Student: What is the target, and where on it does the binder sit?

Tutor: It is Prp, a ribosomal processing cysteine protease from Eubacteriales; such proteases trim one of the ribosome's own proteins. The patch in play combines strand residues Y6, T7, G10 and Y89, loop residues E8, G9, V57, C62, G63 and R90, and helix residues E59, K60, F67, M70 and S71. It offers greasy and aromatic surface with charges around it.

Student: These are the two chains, the binder being a nanobody.

Target sequence: MTKITYTEGGVIFSGHADNPIVCHAISAISQMVANYVADNNWGSVLLADGYLEIRDVNEKYCGNDLFKAMSKALEDIEEEYPGNVKIEYR

Starting binder: EVQLQASGGGFVQPGGSLRLSCAASGAISSVYTMGWFRQAPGKEREFVSAILKSVVELHYYADSVKGRFTISRDNSKNTVYLQMNSLRAEDTATYYCAWKPGRPDPNDYDYWGQGTQVTVSS

Predicted starting complex, target first:
């Protein structure tokens, strides 16, 4: 199961989904968003084995179209594969 | 413990506008949802709108208010606003704000404010 944790200034992706389709879909979304955030200096990215964290996103970028699109895509995956994804807010 | 102060209700003619405010204070978590509910006499309380505060700011609306009501948040304080435009007689109700940590829920909020009356009448 992949756990997706939204925070005030970021999002944490941890664990992995048993279904490879879900695993690849989340990896594509999370890496696209993480790369965009890092390339534009909106915040910081921490990557480790089975762990990706976007953090310290400046408040002026929070709630923008990138994060809304990410959230929608992740919600759609959770709805379709409910045992593979857990979305939390910390 | 969270305390909520709702304000901004009043009397307005059909087609008019009002802006409700809800200020939250106390032990506010960094990620939370604030919502608006309403209850008319003899009817069950119903969801109106909610806003989730996180890296993703999400706005939710009941179908009956989409396009007419806009929820927003003041970035500098824990206050949400409900801008109500194109008001109709069926919008007449006591409006309550509510707060919970984390994502929105249809009914299960931890703290509730005192209501503010909205009356739409010619």
């Amino acid at each position: 199961m992949t756990k997706i944790t939204y925070t005030e200034g970021g999002v944490i992706f941890s664990g992995h989904a048993d279904n490879p389709i879900v695993c690849h879909a989340i990896s594509a979304i999370s890496q696209m968003v993480a790369n965009y955030v890092a390339d534009n200096n909106w915040g910081s990215v921490l990557l480790a084995d089975g762990y990706l964290e976007i953090r310290d996103v400046n408040e002026k970028y929070c709630g923008n179209d990138l994060f809304k699109a990410m959230s929608k895509a992740l919600e759609d995956i959770e709805e379709e594969y409910p045992g593979n994804v857990k979305i939390e807010y910390r | 413990e969270v305390q909520l102060q709702a304000s901004g209700g009043g009397f307005v003619q059909p087609g008019g506008s009002l802006r409700l405010s809800c200020a939250a204070s106390g032990a506010i978590s960094s990620v939370y949802t604030m919502g608006w509910f309403r209850q008319a006499p003899g009817k069950e309380r119903e969801f109106v709108s909610a806003i989730l505060k996180s890296v993703v700011e999400l706005h939710y609306y009941a179908d009956s208010v989409k396009g007419r009501f806009t929820i927003s948040r003041d970035n500098s304080k824990n206050t949400v606003y409900l801008q109500m435009n194109s008001l109709r007689a069926e919008d007449t109700a006591t409006y309550y704000c509510a707060w919970k940590p984390g994502r929105p829920d249809p009914n299960d909020y931890d703290y509730w404010g005192q209501g503010t009356q909205v009356t739409v009448s010619s």

Tutor: Number each chain sequentially from its first residue. All structures and binding effects discussed here are computed, and none has been measured. Each step changes the baseline, the best design so far, and its swaps are kept only if the result ranks higher. The starting design has no reliable modelled placement on the target, so its contacts can't be described yet.

Student: The first step makes three swaps: S30→G and V31→L in CDR1, and L58→I in CDR2. What happens?

Tutor: The trio is predicted to be neutral, so the baseline stays. No dependable contacts appear. V31→L and L58→I each keep a greasy side chain, which may be why little changes.

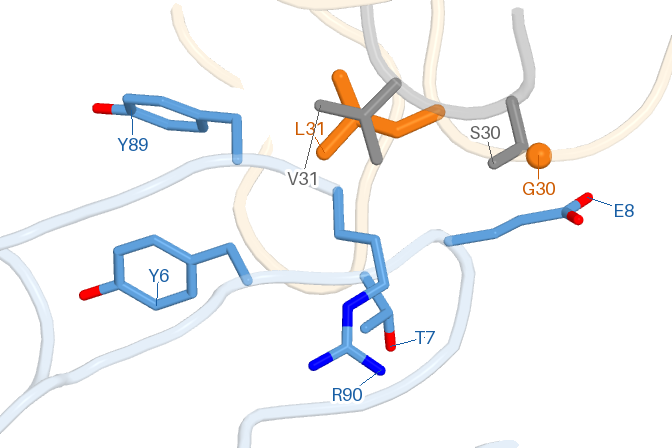
Close-up of S30→G and V31→L, with old side chains gray, new ones orange, and target residues Y6, T7, E8, Y89 and R90 blue. The close-ups each come from a single predicted structure, whose polar contacts are dashed; a bond that most other predictions lack is treated as absent in the text.

Student: Next, from the same baseline, E57→L in CDR2 and R103→K in CDR3. One removes a negative charge; the other keeps a positive one.

Tutor: That pair ranks lower. The model still gives no trustworthy contacts, so nothing explains the drop or says which swap matters.

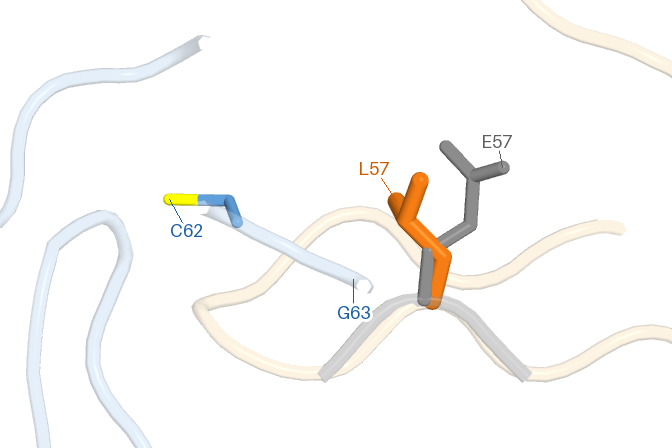
Close-up of E57→L beside target residues C62 and G63.

Student: What about V56→M alone, in CDR2?

Tutor: It scores below the baseline. Contacts remain unresolved before and after. Methionine is greasy like valine but longer, so size may be the problem.

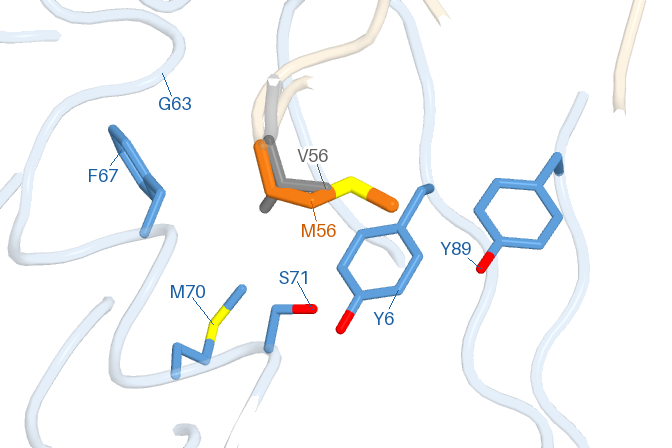
Close-up of V56→M with target residues Y6, G63, F67, M70, S71 and Y89.

Student: And K100→R in CDR3?

Tutor: No real difference is expected from this one. Both side chains are long and positively charged, which fits a neutral result, though no contact is resolved to confirm it.

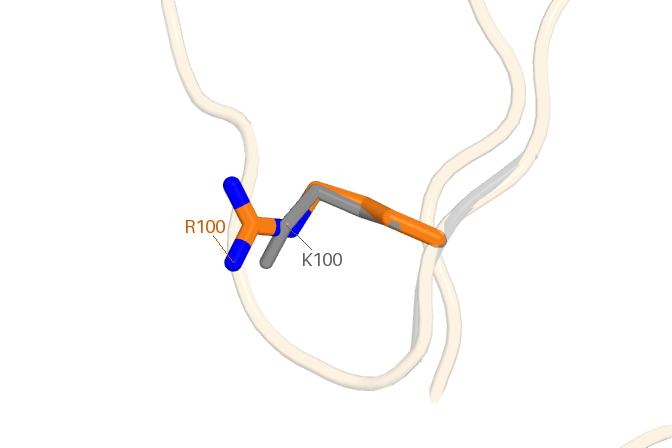
Close-up of K100→R, with the old binder laid onto the new pose and no target residue close enough to be drawn.

Student: Now S30→V in CDR1 comes with L52→I and V55→A in CDR2.

Tutor: Together they are expected to hurt. V55→A trims a greasy side chain, but with three swaps at once and no reliable contacts, the loss can't be assigned.

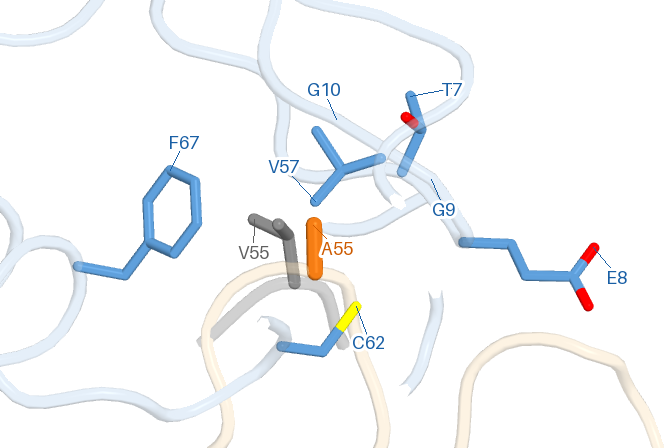
Close-up of V55→A with target residues T7, E8, G9, G10, V57, C62 and F67.

Student: The following step pairs S54→N in CDR2 with G102→E in CDR3.

Tutor: This one also ranks below the baseline. G102→E adds both bulk and negative charge where there was no side chain, a possible cause, but S54→N changes too and the contacts are silent.

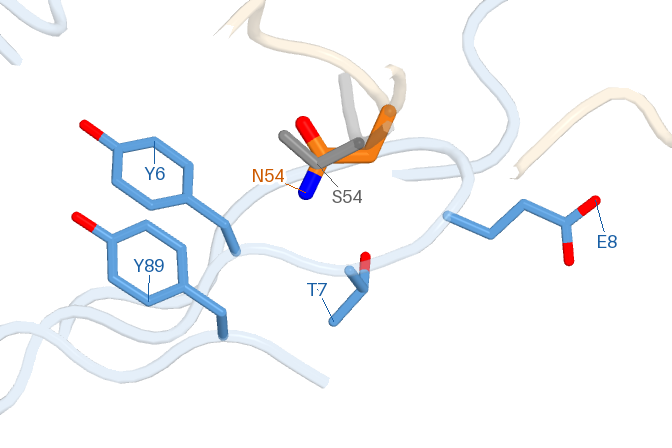
Close-up of S54→N with target residues Y6, T7, E8 and Y89.

Student: Then S30→T in CDR1 with R103→S in CDR3?

Tutor: The pair ranks higher and becomes the baseline, so T30 and S103 carry forward. Contacts can now be read: T30 lightly meets the target's E8 and R90, and S103 grazes its Y89. These contacts are too slight to explain the gain, and the two swaps aren't separated.

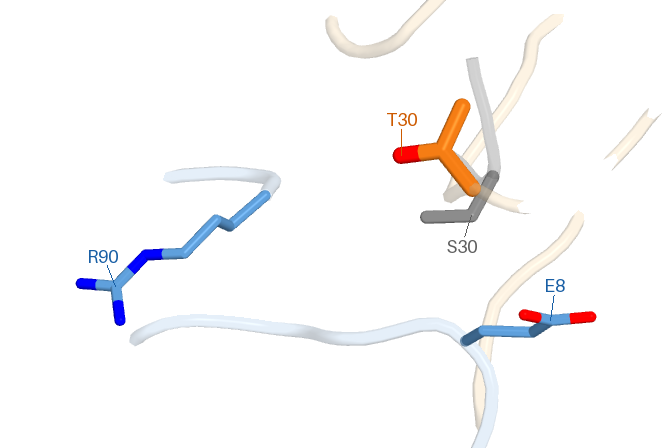
Close-up of S30→T with target residues E8 and R90.

Student: With that baseline, V55→R and V56→M are swapped in CDR2. What were the valines doing?

Tutor: V55 forms backbone-to-backbone hydrogen bonds with T7, E8 and G63, and nestles against G9, G10, V57 and F67. V56 lies against Y6, F67 and S71. The double swap scores far below the baseline, and both sets of contacts lose their confident placement. A large, charged arginine probably suits the greasy surroundings of V55 poorly, though V56→M may contribute.

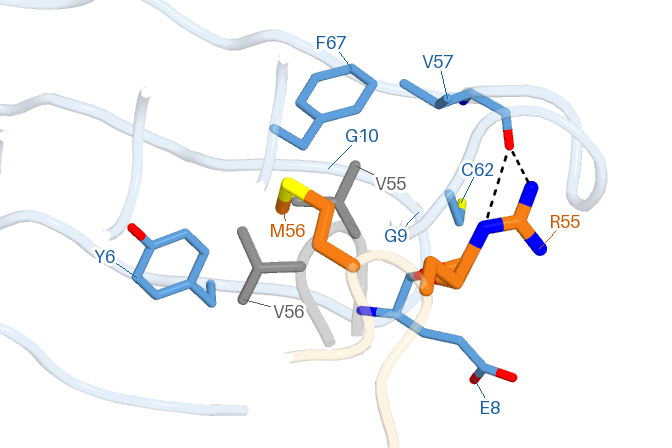
Close-up of V55→R and V56→M with target residues Y6, E8, G9, G10, V57, C62 and F67.

Student: S54→P in CDR2 and G102→R in CDR3 come next.

Tutor: S54 makes light contact with Y6, T7, E8 and C62, while G102 just reaches Y89. The pair is predicted to be strongly deleterious, and the model no longer places either residue reliably. Proline is rigid and arginine is bulky and charged; either could disturb the fit, and nothing here separates them.

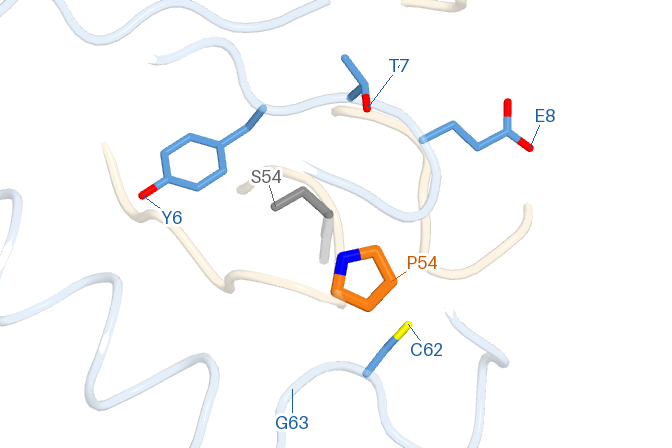
Close-up of S54→P with target residues Y6, T7, E8, C62 and G63.

Student: S29→K in CDR1 puts a positive charge near the target's E8, which S29 touches lightly. Does that pay?

Tutor: It is predicted to be neutral. K29 meets E8 just as lightly as the serine did, and V55 gains contact with Y6. Opposite charges could attract, but the model shows no salt bridge.

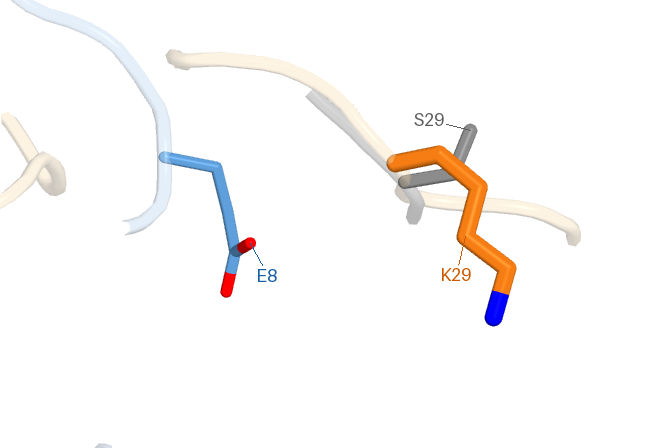
Close-up of S29→K beside target residue E8.

Student: E57→L returns, this time alone.

Tutor: E57 only brushes G63 in this baseline. The swap ranks lower, and L57 has no dependable contacts. So leucine by itself is predicted to be unfavorable in this setting, for reasons the contacts don't show.

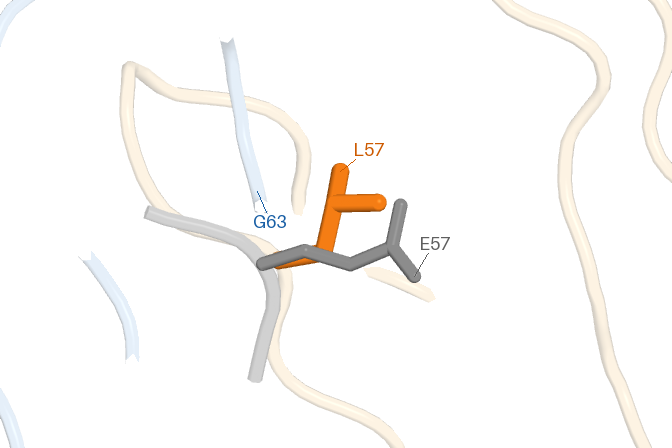
Close-up of E57→L beside target residue G63.

Student: Another trio: V31→E in CDR1, with S54→F and L58→N in CDR2.

Tutor: V31 rests against T7, Y89 and R90. S54 lightly touches Y6, T7, E8 and C62, and L58 does the same with S71, E75 and Y89 of the target. The trio is expected to hurt badly, and confidence in all three contact sets disappears. Trading greasy V31 for a charged residue is a plausible cause, but the step can't isolate it.

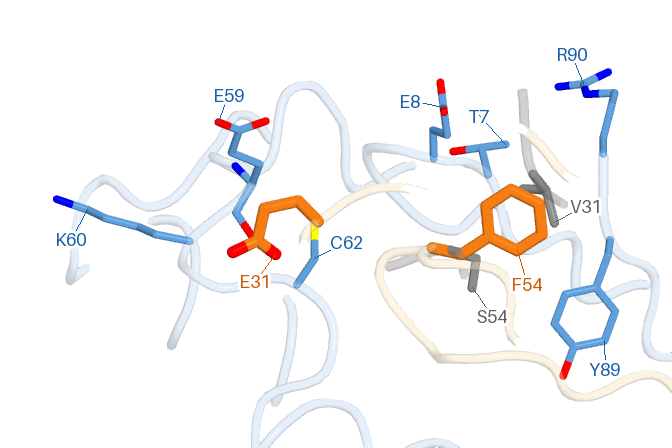
Close-up of V31→E and S54→F with target residues T7, E8, E59, K60, C62, Y89 and R90.

Student: Can V31 be tested alone, with V31→N?

Tutor: Yes, and its greasy contacts with T7, Y89 and R90 are what is at stake. This single swap ranks far lower, and the model loses its reliable placement. Here the effect is isolated: polar asparagine likely can't replace valine's greasy packing.

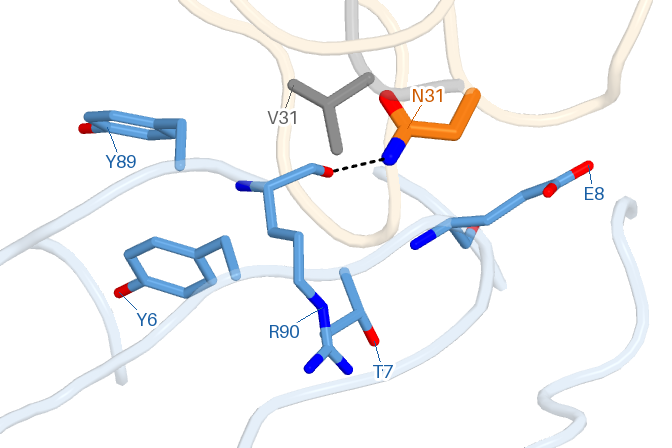
Close-up of V31→N with target residues Y6, T7, E8, Y89 and R90.

Student: Next come L52→Y and V55→I in CDR2, plus P104→Y in CDR3.

Tutor: L52 and P104 both lean on Y89, while V55 has its backbone bonds to T7, E8 and G63 and its greasy neighbors. The combination scores below the baseline, with no dependable contacts for the new residues. Two bulky tyrosines may crowd the area around Y89, but the step doesn't show which swap is responsible.

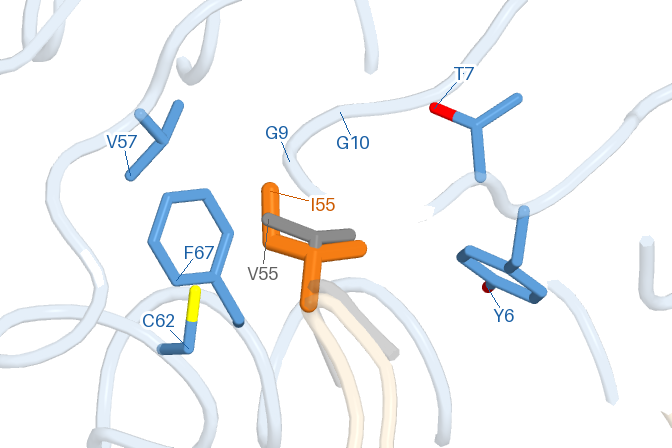
Close-up of V55→I with target residues Y6, T7, G9, G10, V57, C62 and F67.

Student: What if T30, which lightly touches E8 and R90, loses its side chain through T30→G?

Tutor: That is predicted to be beneficial, and G30 joins the baseline. The glycine's backbone now hydrogen-bonds to E8, although neighboring V31 gives up its contact with Y89. Glycine's small size may be what makes room for that bond.

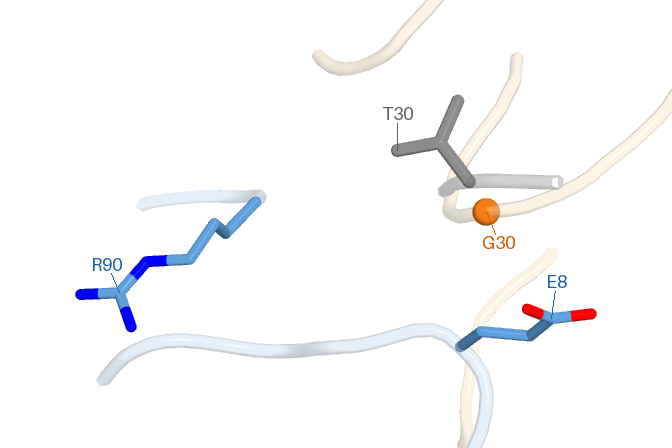
Close-up of T30→G with target residues E8 and R90.

Student: On this new baseline, V55→I and V56→T are tried together. V55 still has its three backbone partners, and V56 still sits against Y6, F67 and S71.

Tutor: The pair ranks lower. T56 keeps its neighbors and adds a hydrogen bond to S71. I55 touches Y6, G10, V57 and F67, but its backbone bonds shrink to G63 alone. Losing those to T7 and E8 may outweigh the gain at S71.

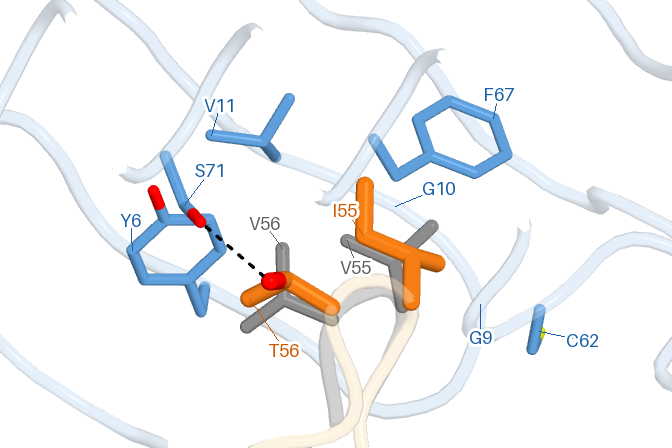
Close-up of V55→I and V56→T with target residues Y6, G9, G10, V11, C62, F67 and S71.

Student: V31→N comes back, now with V56→M and E57→T.

Tutor: V31 is packed against T7 and R90, V56 against Y6, F67 and S71, and E57 skims G63. The trio scores far below the baseline, and none of the three keeps a trustworthy contact. Polar N31 was strongly unfavorable alone, so it may well contribute here, but the shares stay unknown.

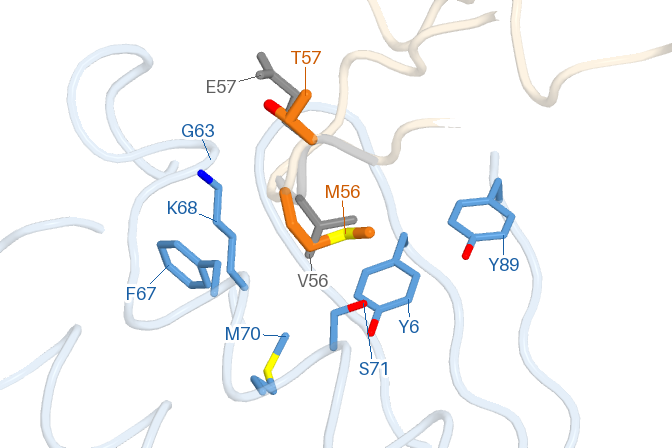
Close-up of V56→M and E57→T with target residues Y6, G63, F67, K68, M70, S71 and Y89.

Student: Then three CDR2 swaps: V55→I, E57→L and L58→K. V55 and E57 have the contacts already described, and L58 lightly touches S71, E75 and Y89.

Tutor: As a set, they rank higher and enter the baseline. I55 keeps backbone bonds to T7 and G63 but not E8, and retains its greasy neighbors. L57 settles against C62 and G63, and K58 against Y89. Elsewhere, K53 gains C62, S54 presses on Y6, and the N75 side chain hydrogen-bonds to the backbone of K60; P104 loses Y89. The broader contact may explain the gain, but no single swap earns the credit, especially as E57→L alone ranked lower earlier.

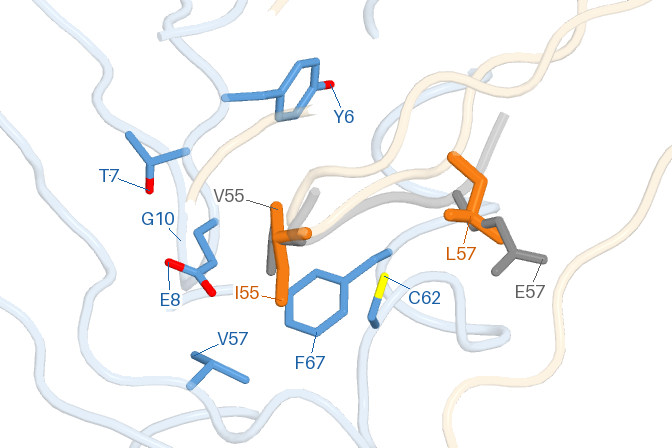
Close-up of V55→I and E57→L with target residues Y6, T7, E8, G10, V57, C62 and F67.

Student: Which design ends up best?

Tutor: This last one, which ranks far above the start. It carries S30→G, V55→I, E57→L, L58→K and R103→S, and its modelled interface is only moderately confident.

Final binder: EVQLQASGGGFVQPGGSLRLSCAASGAISGVYTMGWFRQAPGKEREFVSAILKSIVLKHYYADSVKGRFTISRDNSKNTVYLQMNSLRAEDTATYYCAWKPGSPDPNDYDYWGQGTQVTVSS

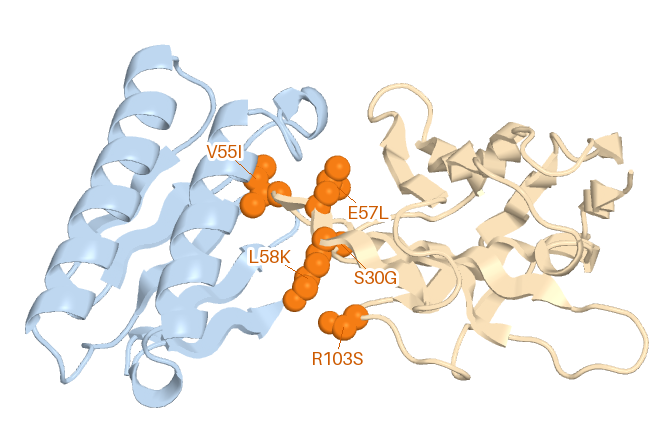
The whole final complex, with the target pale blue, the binder pale orange, and side chains that differ from the start as orange spheres.

Student: So what does this target want from a binder?

Tutor: The predictions favor a CDR2-centered interface, with CDR1 helping. Positions 55 and 56 want compact, greasy side chains against Y6, V57 and F67, with the backbone at 55 bonded to T7 and G63. Valine is the safest choice at 56: methionine ranked lower alone, and threonine lost in a pair. At 55, isoleucine works in the final set but not in every combination.

Position 31 also wants a greasy residue, beside T7 and R90. Asparagine there is the clearest thing to avoid, and glutamate lost as part of a trio. Glycine at 30 is favored for its backbone bond to E8.

L52 and K58 cover Y89, and L57 covers C62 and G63, but L57 seems to depend on its companions. K53 lies by E59 and C62. In the framework, R73 forms a salt bridge with E59, and the N75 side chain bonds to the backbone of E59, K60 and C62, so both are worth keeping.

More tentatively, leave S54 and G102 alone. Every replacement tried there ranked lower, but always alongside another swap.